Tuning a nanobody against a Bacillus group-specific protein

Target, a Bacillus group-specific protein or one domain of it: MNTTQNMQKERIKEELIRFCKEGVYTDGFNAEFQEELIKNADKIADILISDECQVDMDNLKDEIEDAIRVYVLLR

Starting binder, a nanobody (VHH) of 117 residues: QLQLVESGGGLVQAGGSLRLSCTASGSISPTGWFRQGPGKEREFVAYIKRYSGETYYADSVKGRFTISRDNAKNTLYLQMNSLKSEDTAVYYCAAYSRENLKVPSVWGKGTRVTVSS

Structure prediction before any mutation:
């Protein structure tokens, strides 16, 4: 993973953690799911980081939602 | 009214191929295929990210199934090759909402796939 991808990954993790703590996600999940997402933020961010596709940092909320869905489907 | 309509299911011999389609009405965008075999729980088959188009598969179908989409037609596809009897199931397409990231909020009626030996 190159330096640009590492910087994007850290920002993605920060945004995910912030959304979880601030209650931005309003789905039917509980505090336990929010804690799971925070605990696995590194793994979730890795789902977004790809050599094939650039992460759209201007639409980060939508990208994070996709990554969470993939994480849930594959866990 | 939000609807997903699957088509393309049928009877096929083992080793054969089928292509499933899922057409959405309204502003929904289906992103996943699931299936339910006889006496089994519904299981994940394939997912395509809304934004990047990157694809993910259950281990049991990797290398044989391909999910794709045509955004102009609001249609999701599942190309199924090298079919096995274990692939016999009702196949569902699904869409998520922001209200629940754990499970899809919109499901199609399903299309039956039967793979005979």
């Amino acid at each position: 993973m190159n330096t640009t991808q590492n910087m994007q990954k850290e920002r993605i993790k920060e945004e995910l953690i912030r959304f979880c703590k601030e209650g931005v996600y309003t789905d039917g999940f509980n505090a336990e799911f929010q804690e799971e997402l925070i605990k696995n933020a590194d793994k979730i961010a890795d789902i977004l980081i790809s050599d094939e596709c650039q992460v759209d940092m201007d639409n980060l909320k939508d990208e994070i939602e996709d990554a969470i869905r993939v994480y849930v489907l594959l866990r | 009214q939000l609807q997903l309509v699957e088509s393309g299911g049928g009877l096929v011999q083992a080793g054969g191929s089928l292509r499933l389609s899922c057409t959405a009405s309204g502003s929904i965008s289906p992103t996943g295929w699931f299936r339910q075999g006889p006496g089994k729980e519904r299981e994940f088959v394939a997912y395509i990210k809304r934004y990047s188009g990157e694809t993910y598969y259950a281990d049991s179908v990797k290398g044989r199934f391909t999910i794709s989409r045509d955004n102009a037609k609001n249609t999701l596809y599942l190309q199924m090759n090298s079919l096995k009897s274990e692939d016999t199931a009702v196949y569902y397409c699904a869409a998520y909402s922001r209200e629940n990231l754990k499970v899809p909020s919109v499901w199609g009626k399903g299309t039956r796939v039967t793979v005979s030996s």

The site centres on a helical stretch of the target, with acidic Asp62, Glu63, Glu65 and Asp66 followed by Arg69 and hydrophobic Val70, Leu73 and Leu74. Both chains are numbered sequentially, without an antibody scheme.

Every structure and outcome here is computed, and none is measured. Each candidate makes one replacement in the reference, the best design so far. Replaced residues belong to the binder, and the partners they touch belong to the target.

1. Binder Tyr51 hydrogen-bonds through its backbone to target Asp66. Does predicted binding rise after Y51R? Result: Yes, it rises, and Y51R is carried forward. Arg51 forms salt bridges with target Asp56 and Asp62 and lies against Asn59 and Glu63. A long, positive side chain plausibly suits this acidic patch.

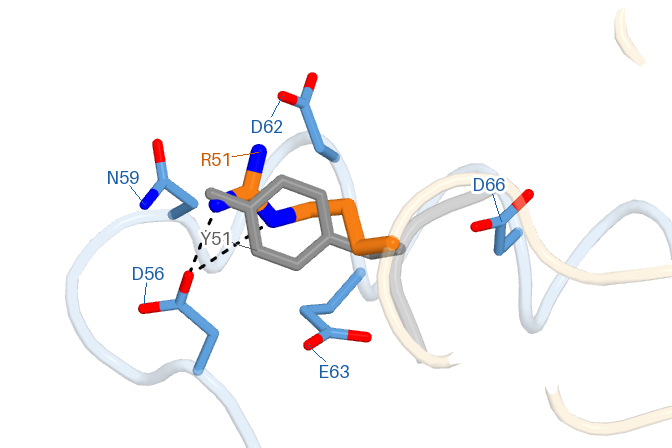
Y51R, with the old side chain in gray, the new in orange, and target Asp56, Asn59, Asp62, Glu63 and Asp66 in blue. Only one of the repeated predictions is pictured each time, with dashes for its possible hydrogen bonds; the text counts only contacts that most of the models share.

2. Binder Arg51 bridges target Asp56 and Asp62. True or false: R51K weakens predicted binding? Result: True, it weakens, so Arg51 stays. Lys51 loses both salt bridges and only grazes the patch. Positive charge alone seems insufficient, perhaps because lysine lacks arginine's broad, flat hydrogen-bonding group.

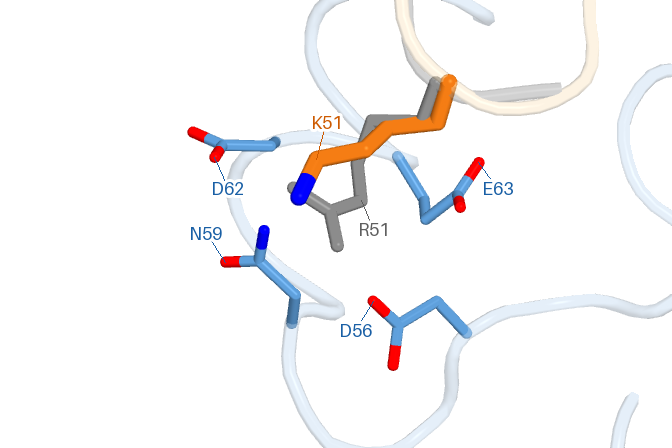
R51K beside target Asp56, Asn59, Asp62 and Glu63.

3. R51D reverses the charge of the same arginine, which also rests against target Glu63. Where does this candidate stand in predicted binding? Result: Behind the reference. Asp51 makes neither salt bridge and sits near the negative charge of target Glu63, which probably repels it.

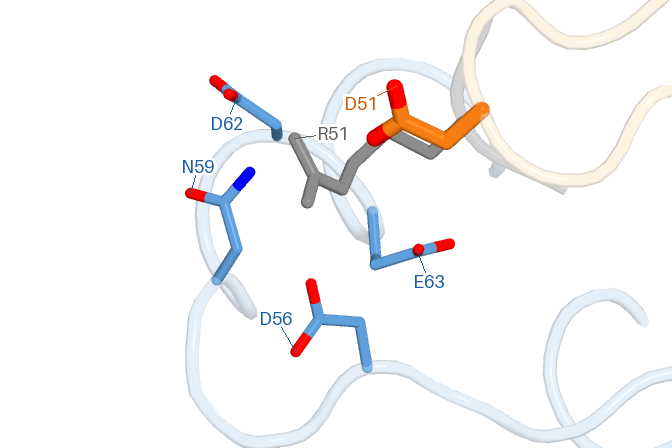
R51D with target Asp56, Asn59, Asp62 and Glu63.

4. Binder Glu54 lies against target Asp51. Does modelled binding rise after E54G? Result: Yes, it rises, and the reference becomes Y51R/E54G. Gly54 only brushes target Asp51 and Cys53, while binder Phe44, Tyr47 and Lys49 gain contacts with target Leu74, Asp66 and Leu48, respectively. Removing an acidic side chain may ease repulsion and let the neighbours settle closer.

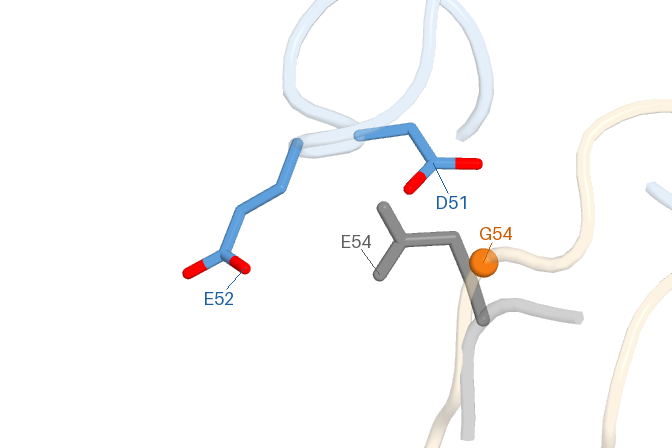
E54G near target Asp51 and Glu52.

5. Binder Ser29 has no lasting contact with the target. True or false: S29Y weakens expected binding? Result: False; it barely shifts, and Ser29 stays. Tyr29 finds no consistent partner either, which suggests that this position lies outside the interface.

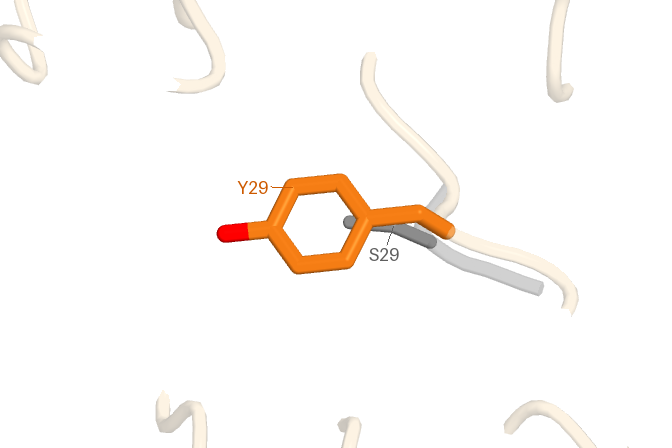
S29Y, with no target residue near enough to draw.

6. Binder Glu99 makes a backbone hydrogen bond to target Thr26. Where does E99D stand in predicted binding? Result: Level with the reference, which is retained. Asp99 keeps the same bond. Because the main chain makes this contact, shortening the side chain probably matters little.

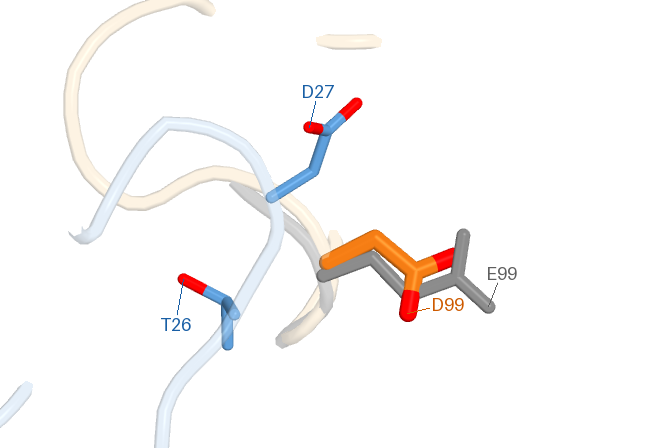
E99D beside target Thr26 and Asp27.

7. Binder Arg51 now hydrogen-bonds to target Asn59, pairs with Asp62 and touches Glu63. Does computed binding rise after R51Y? Result: No, it stays flat, and Arg51 remains. Tyr51 lies against target Asn59 and hydrogen-bonds to Asp62, while binder Glu99 loses its bond to Thr26. With Gly54 in the binder, tyrosine apparently serves about as well, so arginine's earlier advantage may depend on its surroundings.

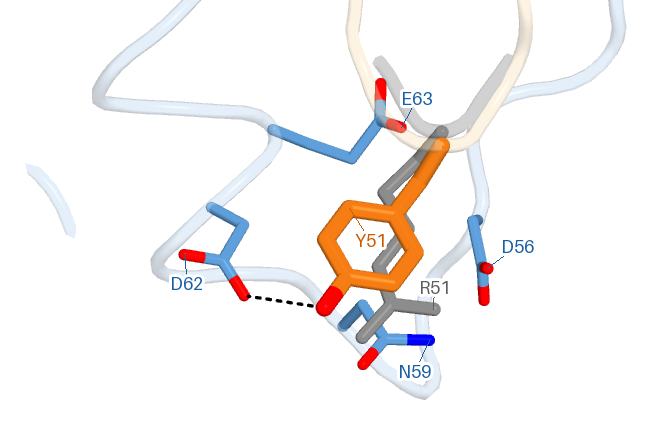
R51Y among target Asp56, Asn59, Asp62 and Glu63.

8. Binder Tyr47 hydrogen-bonds to target Asp66 and lies across Arg69, Val70 and Leu73. True or false: Y47N weakens predicted binding? Result: True, it weakens, and Tyr47 stays. Asn47 touches only Leu73, and binder Arg50 loses its hydrogen bond and packing with target Asp62. The short amide probably covers too little of the helix, despite new contacts elsewhere.

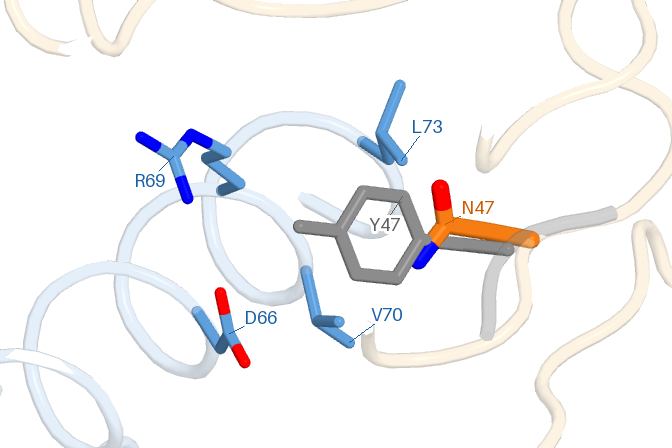
Y47N facing target Asp66, Arg69, Val70 and Leu73.

9. Binder Asn100 rests on target Asp27. Where does N100Y stand in modelled binding? Result: Level with the reference, so it is not adopted. Tyr100 keeps that contact and adds a backbone hydrogen bond to target Arg69, while the backbones of binder Lys102 and Val103 bond to Asp27. Binder Arg98 loses its packing against target Glu65, so gains and losses may cancel.

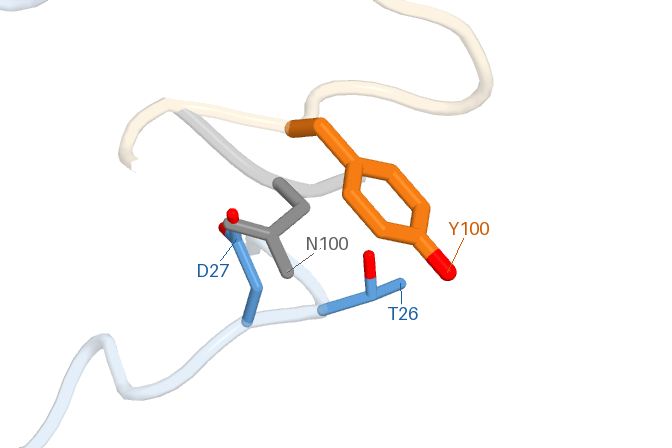
N100Y near target Thr26 and Asp27.

10. Binder Gly54 lightly touches target Asp51 and Cys53. Does predicted binding rise after G54K? Result: No, it falls, and Gly54 stays. Lys54 skims target Ile47, Ser50 and Cys53 without forming a salt bridge. The contacts that binder Tyr47 and Lys49 gained with glycine disappear, suggesting that a side chain here disturbs the neighbouring fit.

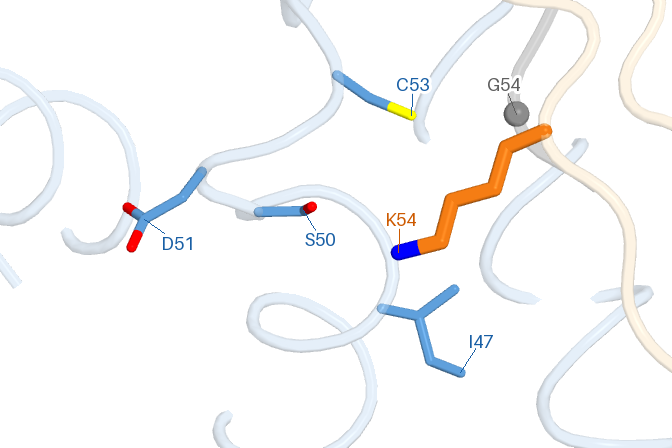
G54K with target Ile47, Ser50, Asp51 and Cys53.

11. Binder Tyr96 lies against target Arg69. True or false: Y96L weakens computed binding? Result: True, it becomes much weaker, and Tyr96 stays. Leu96 still touches Arg69, so the contacts alone do not explain the drop. An aromatic ring may suit arginine's flat, charged group better than a branched aliphatic chain does.

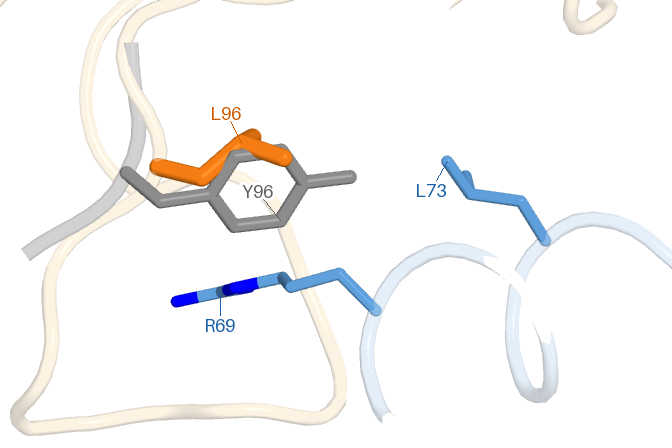
Y96L beside target Arg69 and Leu73.

12. G54S adds a small polar side chain where binder Gly54 grazes target Asp51 and Cys53. Where does it stand in predicted binding? Result: Behind the reference. Ser54 gains a hydrogen bond to Asp51, but binder Tyr47, Lys49 and Arg50 lose packing against target Asp66, Leu48 and Asp62, respectively. Even serine may be too large, or the loop may need glycine's backbone freedom.

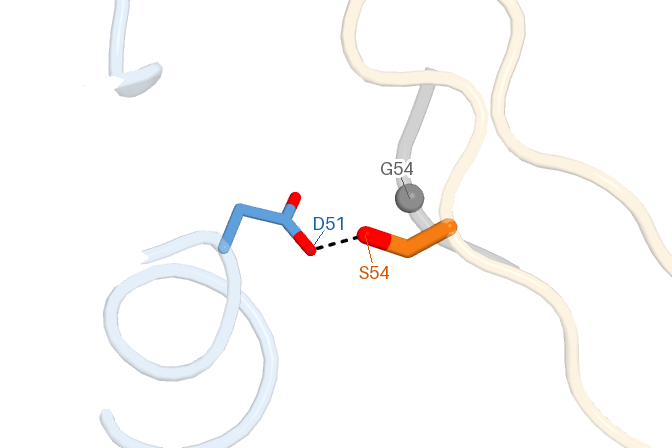
G54S next to target Asp51.

13. Binder Tyr56 hydrogen-bonds to the backbone of target Ile47 and sits against Ile47 and Val70. Does expected binding rise after Y56G? Result: No, it falls sharply, and Tyr56 stays. Gly56 holds no stable contact, and binder Arg98 loses its salt bridges to target Asp62 and Glu65. The ring probably helps position the binder as a whole.

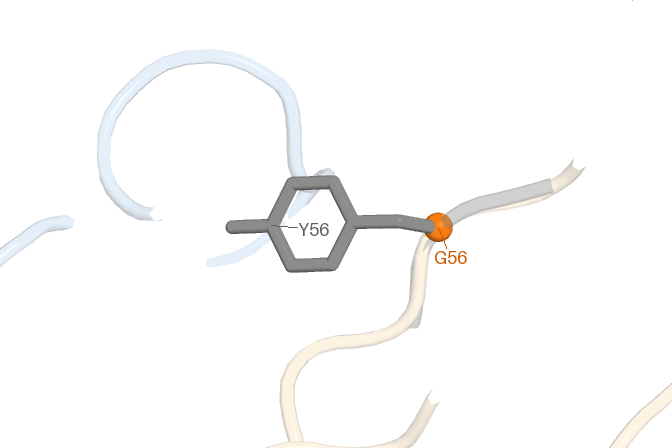
Y56G, with the old binder overlaid on the new pose and no target residue near enough to draw.

14. Y96G removes the binder ring that rests on target Arg69. True or false: this weakens predicted binding? Result: True, it weakens, and the reference holds. Gly96 scarcely reaches Arg69, although binder Asn100 gains a backbone hydrogen bond to it. Together with Y96L, this points to a role for the tyrosine ring; why glycine costs less than leucine is unclear.

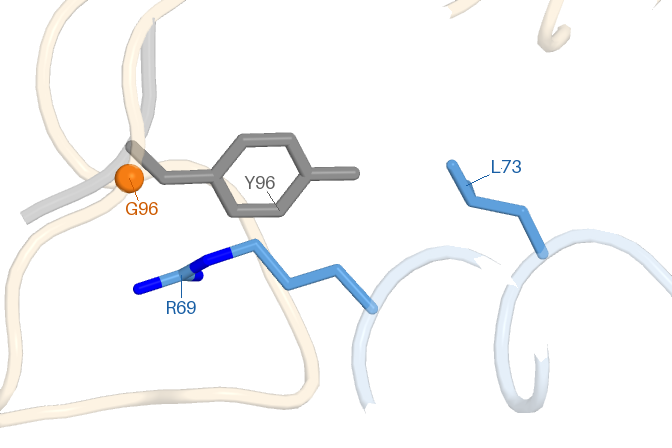
Y96G with target Arg69 and Leu73.

15. Binder Gly54 makes only glancing contact with target Asp51 and Cys53. Where does G54R stand in modelled binding? Result: Far behind the reference. Arg54 hydrogen-bonds to the backbones of target Ile47, Leu48 and Ile49 and touches Ser50 and Cys53. However, binder Arg50 loses its hydrogen bond to target Asp62 and its packing against Asp62 and Asp66. Again, a side chain here seems to disrupt more valuable contacts nearby.

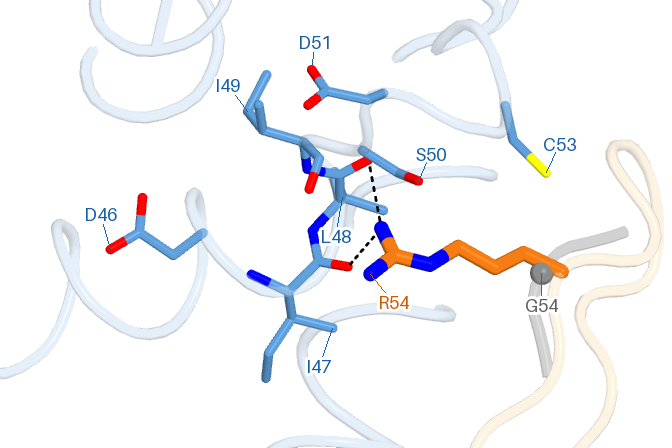
G54R alongside target Asp46 through Asp51, and Cys53.

16. Binder Tyr47 spans target Asp66, Arg69, Val70 and Leu73. Does predicted binding rise after Y47D? Result: No, it stays flat, and Tyr47 is retained. Asp47 keeps contact with Leu73 and forms a salt bridge with Arg69, which also gains hydrogen bonds from binder Thr31 and the binder Ile48 backbone. The charge pair, unavailable to asparagine, may make up for the missing ring.

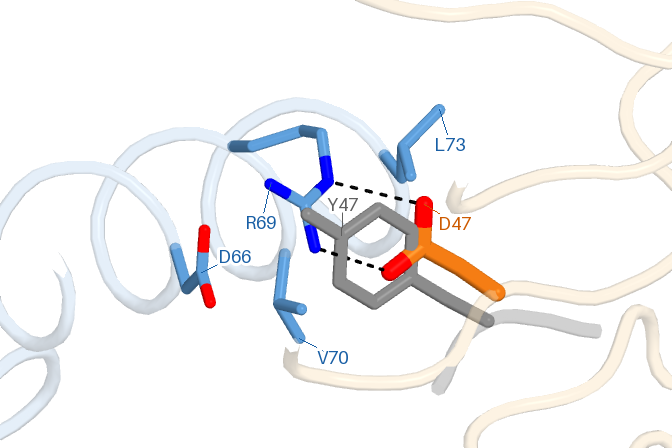
Y47D facing target Asp66, Arg69, Val70 and Leu73.

17. Binder Lys49 forms salt bridges with target Asp51 and Glu63 and touches Leu48 and Asp66. True or false: K49L weakens predicted binding? Result: False, it becomes stronger, and K49L joins the reference. Leu49 touches only Asp66, but binder Arg51, Tyr56 and Arg98 gain contacts with target Asp56, Leu74 and Lys61, respectively. The lysine's salt bridges may not have repaid the cost of taking its charge out of water, and leucine may allow a closer overall fit.

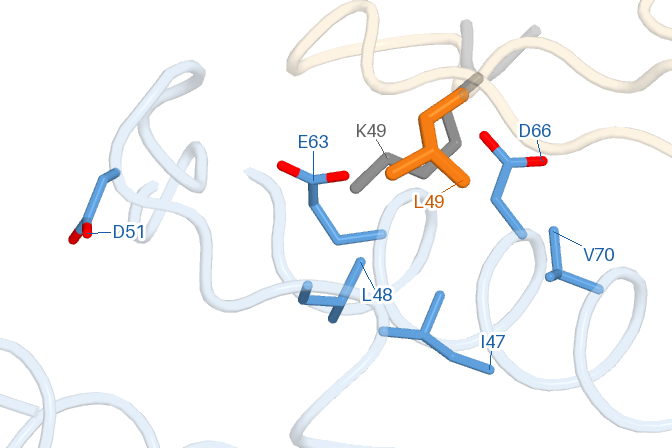
K49L among target Ile47, Leu48, Asp51, Glu63, Asp66 and Val70.

18. Binder Leu101 nestles against target Phe19, Glu65 and Ile68. Where does L101I stand in computed binding? Result: Level with the reference, so Leu101 stays. Ile101 keeps those partners and adds target Tyr25, while binder Ser97 loses its bond to Arg69 and binder Arg98 its links to Lys61 and Asp62. Either hydrophobic shape appears to fit.

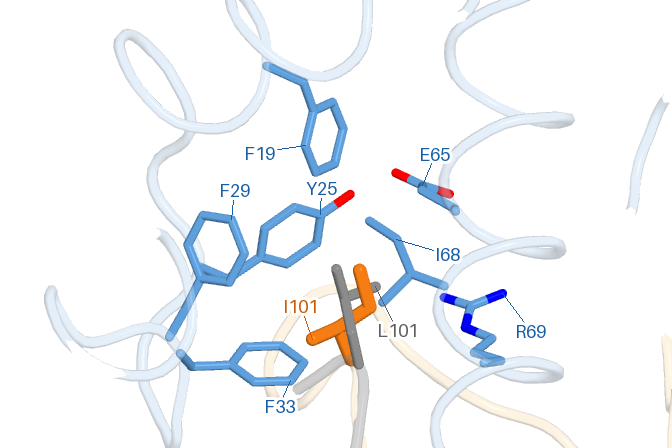
L101I with target residues including Phe19, Tyr25, Glu65 and Ile68.

19. Binder Tyr47 hydrogen-bonds to target Asp66 while covering Arg69, Val70 and Leu73. Does predicted binding rise after Y47W? Result: No, it falls steeply, and Tyr47 stays. Trp47 retains only Val70 and Leu73, and binder Arg98 loses its salt bridge to target Asp62, though other polar contacts form elsewhere. The larger ring probably fits poorly and, like asparagine, engages neither Asp66 nor Arg69.

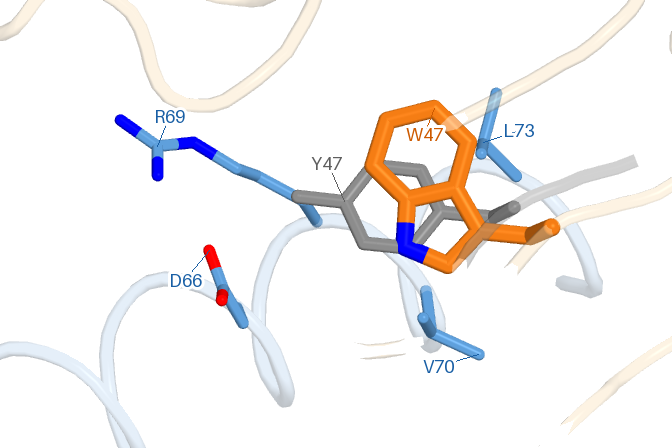
Y47W against target Asp66, Arg69, Val70 and Leu73.

The best design overall carries K49L/Y51R/E54G. It is predicted to bind far better than the starting nanobody, and its interface is modelled with confidence.

Final sequence: QLQLVESGGGLVQAGGSLRLSCTASGSISPTGWFRQGPGKEREFVAYILRRSGGTYYADSVKGRFTISRDNAKNTLYLQMNSLKSEDTAVYYCAAYSRENLKVPSVWGKGTRVTVSS

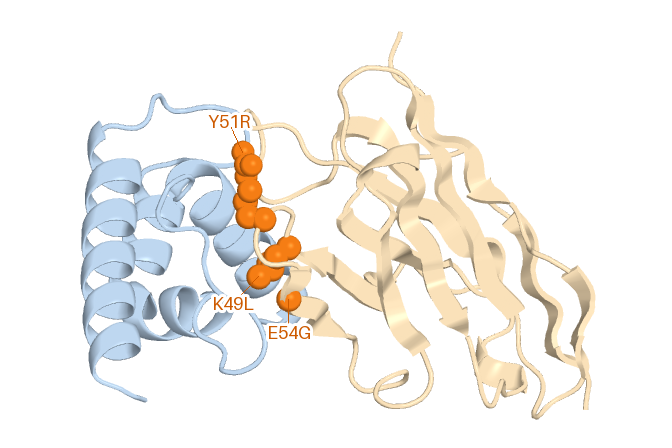
The whole final complex, with the target in pale blue, the binder in pale orange and the replacements K49L/Y51R/E54G as orange spheres.

What does this target want from a binder? The predictions favor tyrosines at binder positions 47, 56 and 96, covering the target helix from Asp66 to Leu74. Position 47 seems to need a polar link to target Asp66 or Arg69, so aspartate is tolerated there too. Binder Phe34 and Phe44 cover target Leu73, and binder Arg50 and Arg98 pair with the helix's acidic residues, although no candidate tests these four.

Near the acidic patch, the predictions favor leucine over lysine at binder position 49, glycine at 54 and arginine at 51, where tyrosine does about as well once Gly54 is present. Position 101 accepts leucine or isoleucine, and the replacements tried at 29, 99 and 100 change little.

The predictions argue against asparagine or tryptophan at 47, lysine or aspartate at 51, any of the side chains tried at 54, and loss of the rings at 56 and 96. On this surface, a new hydrogen bond or salt bridge has to be weighed against the neighbouring contacts it displaces.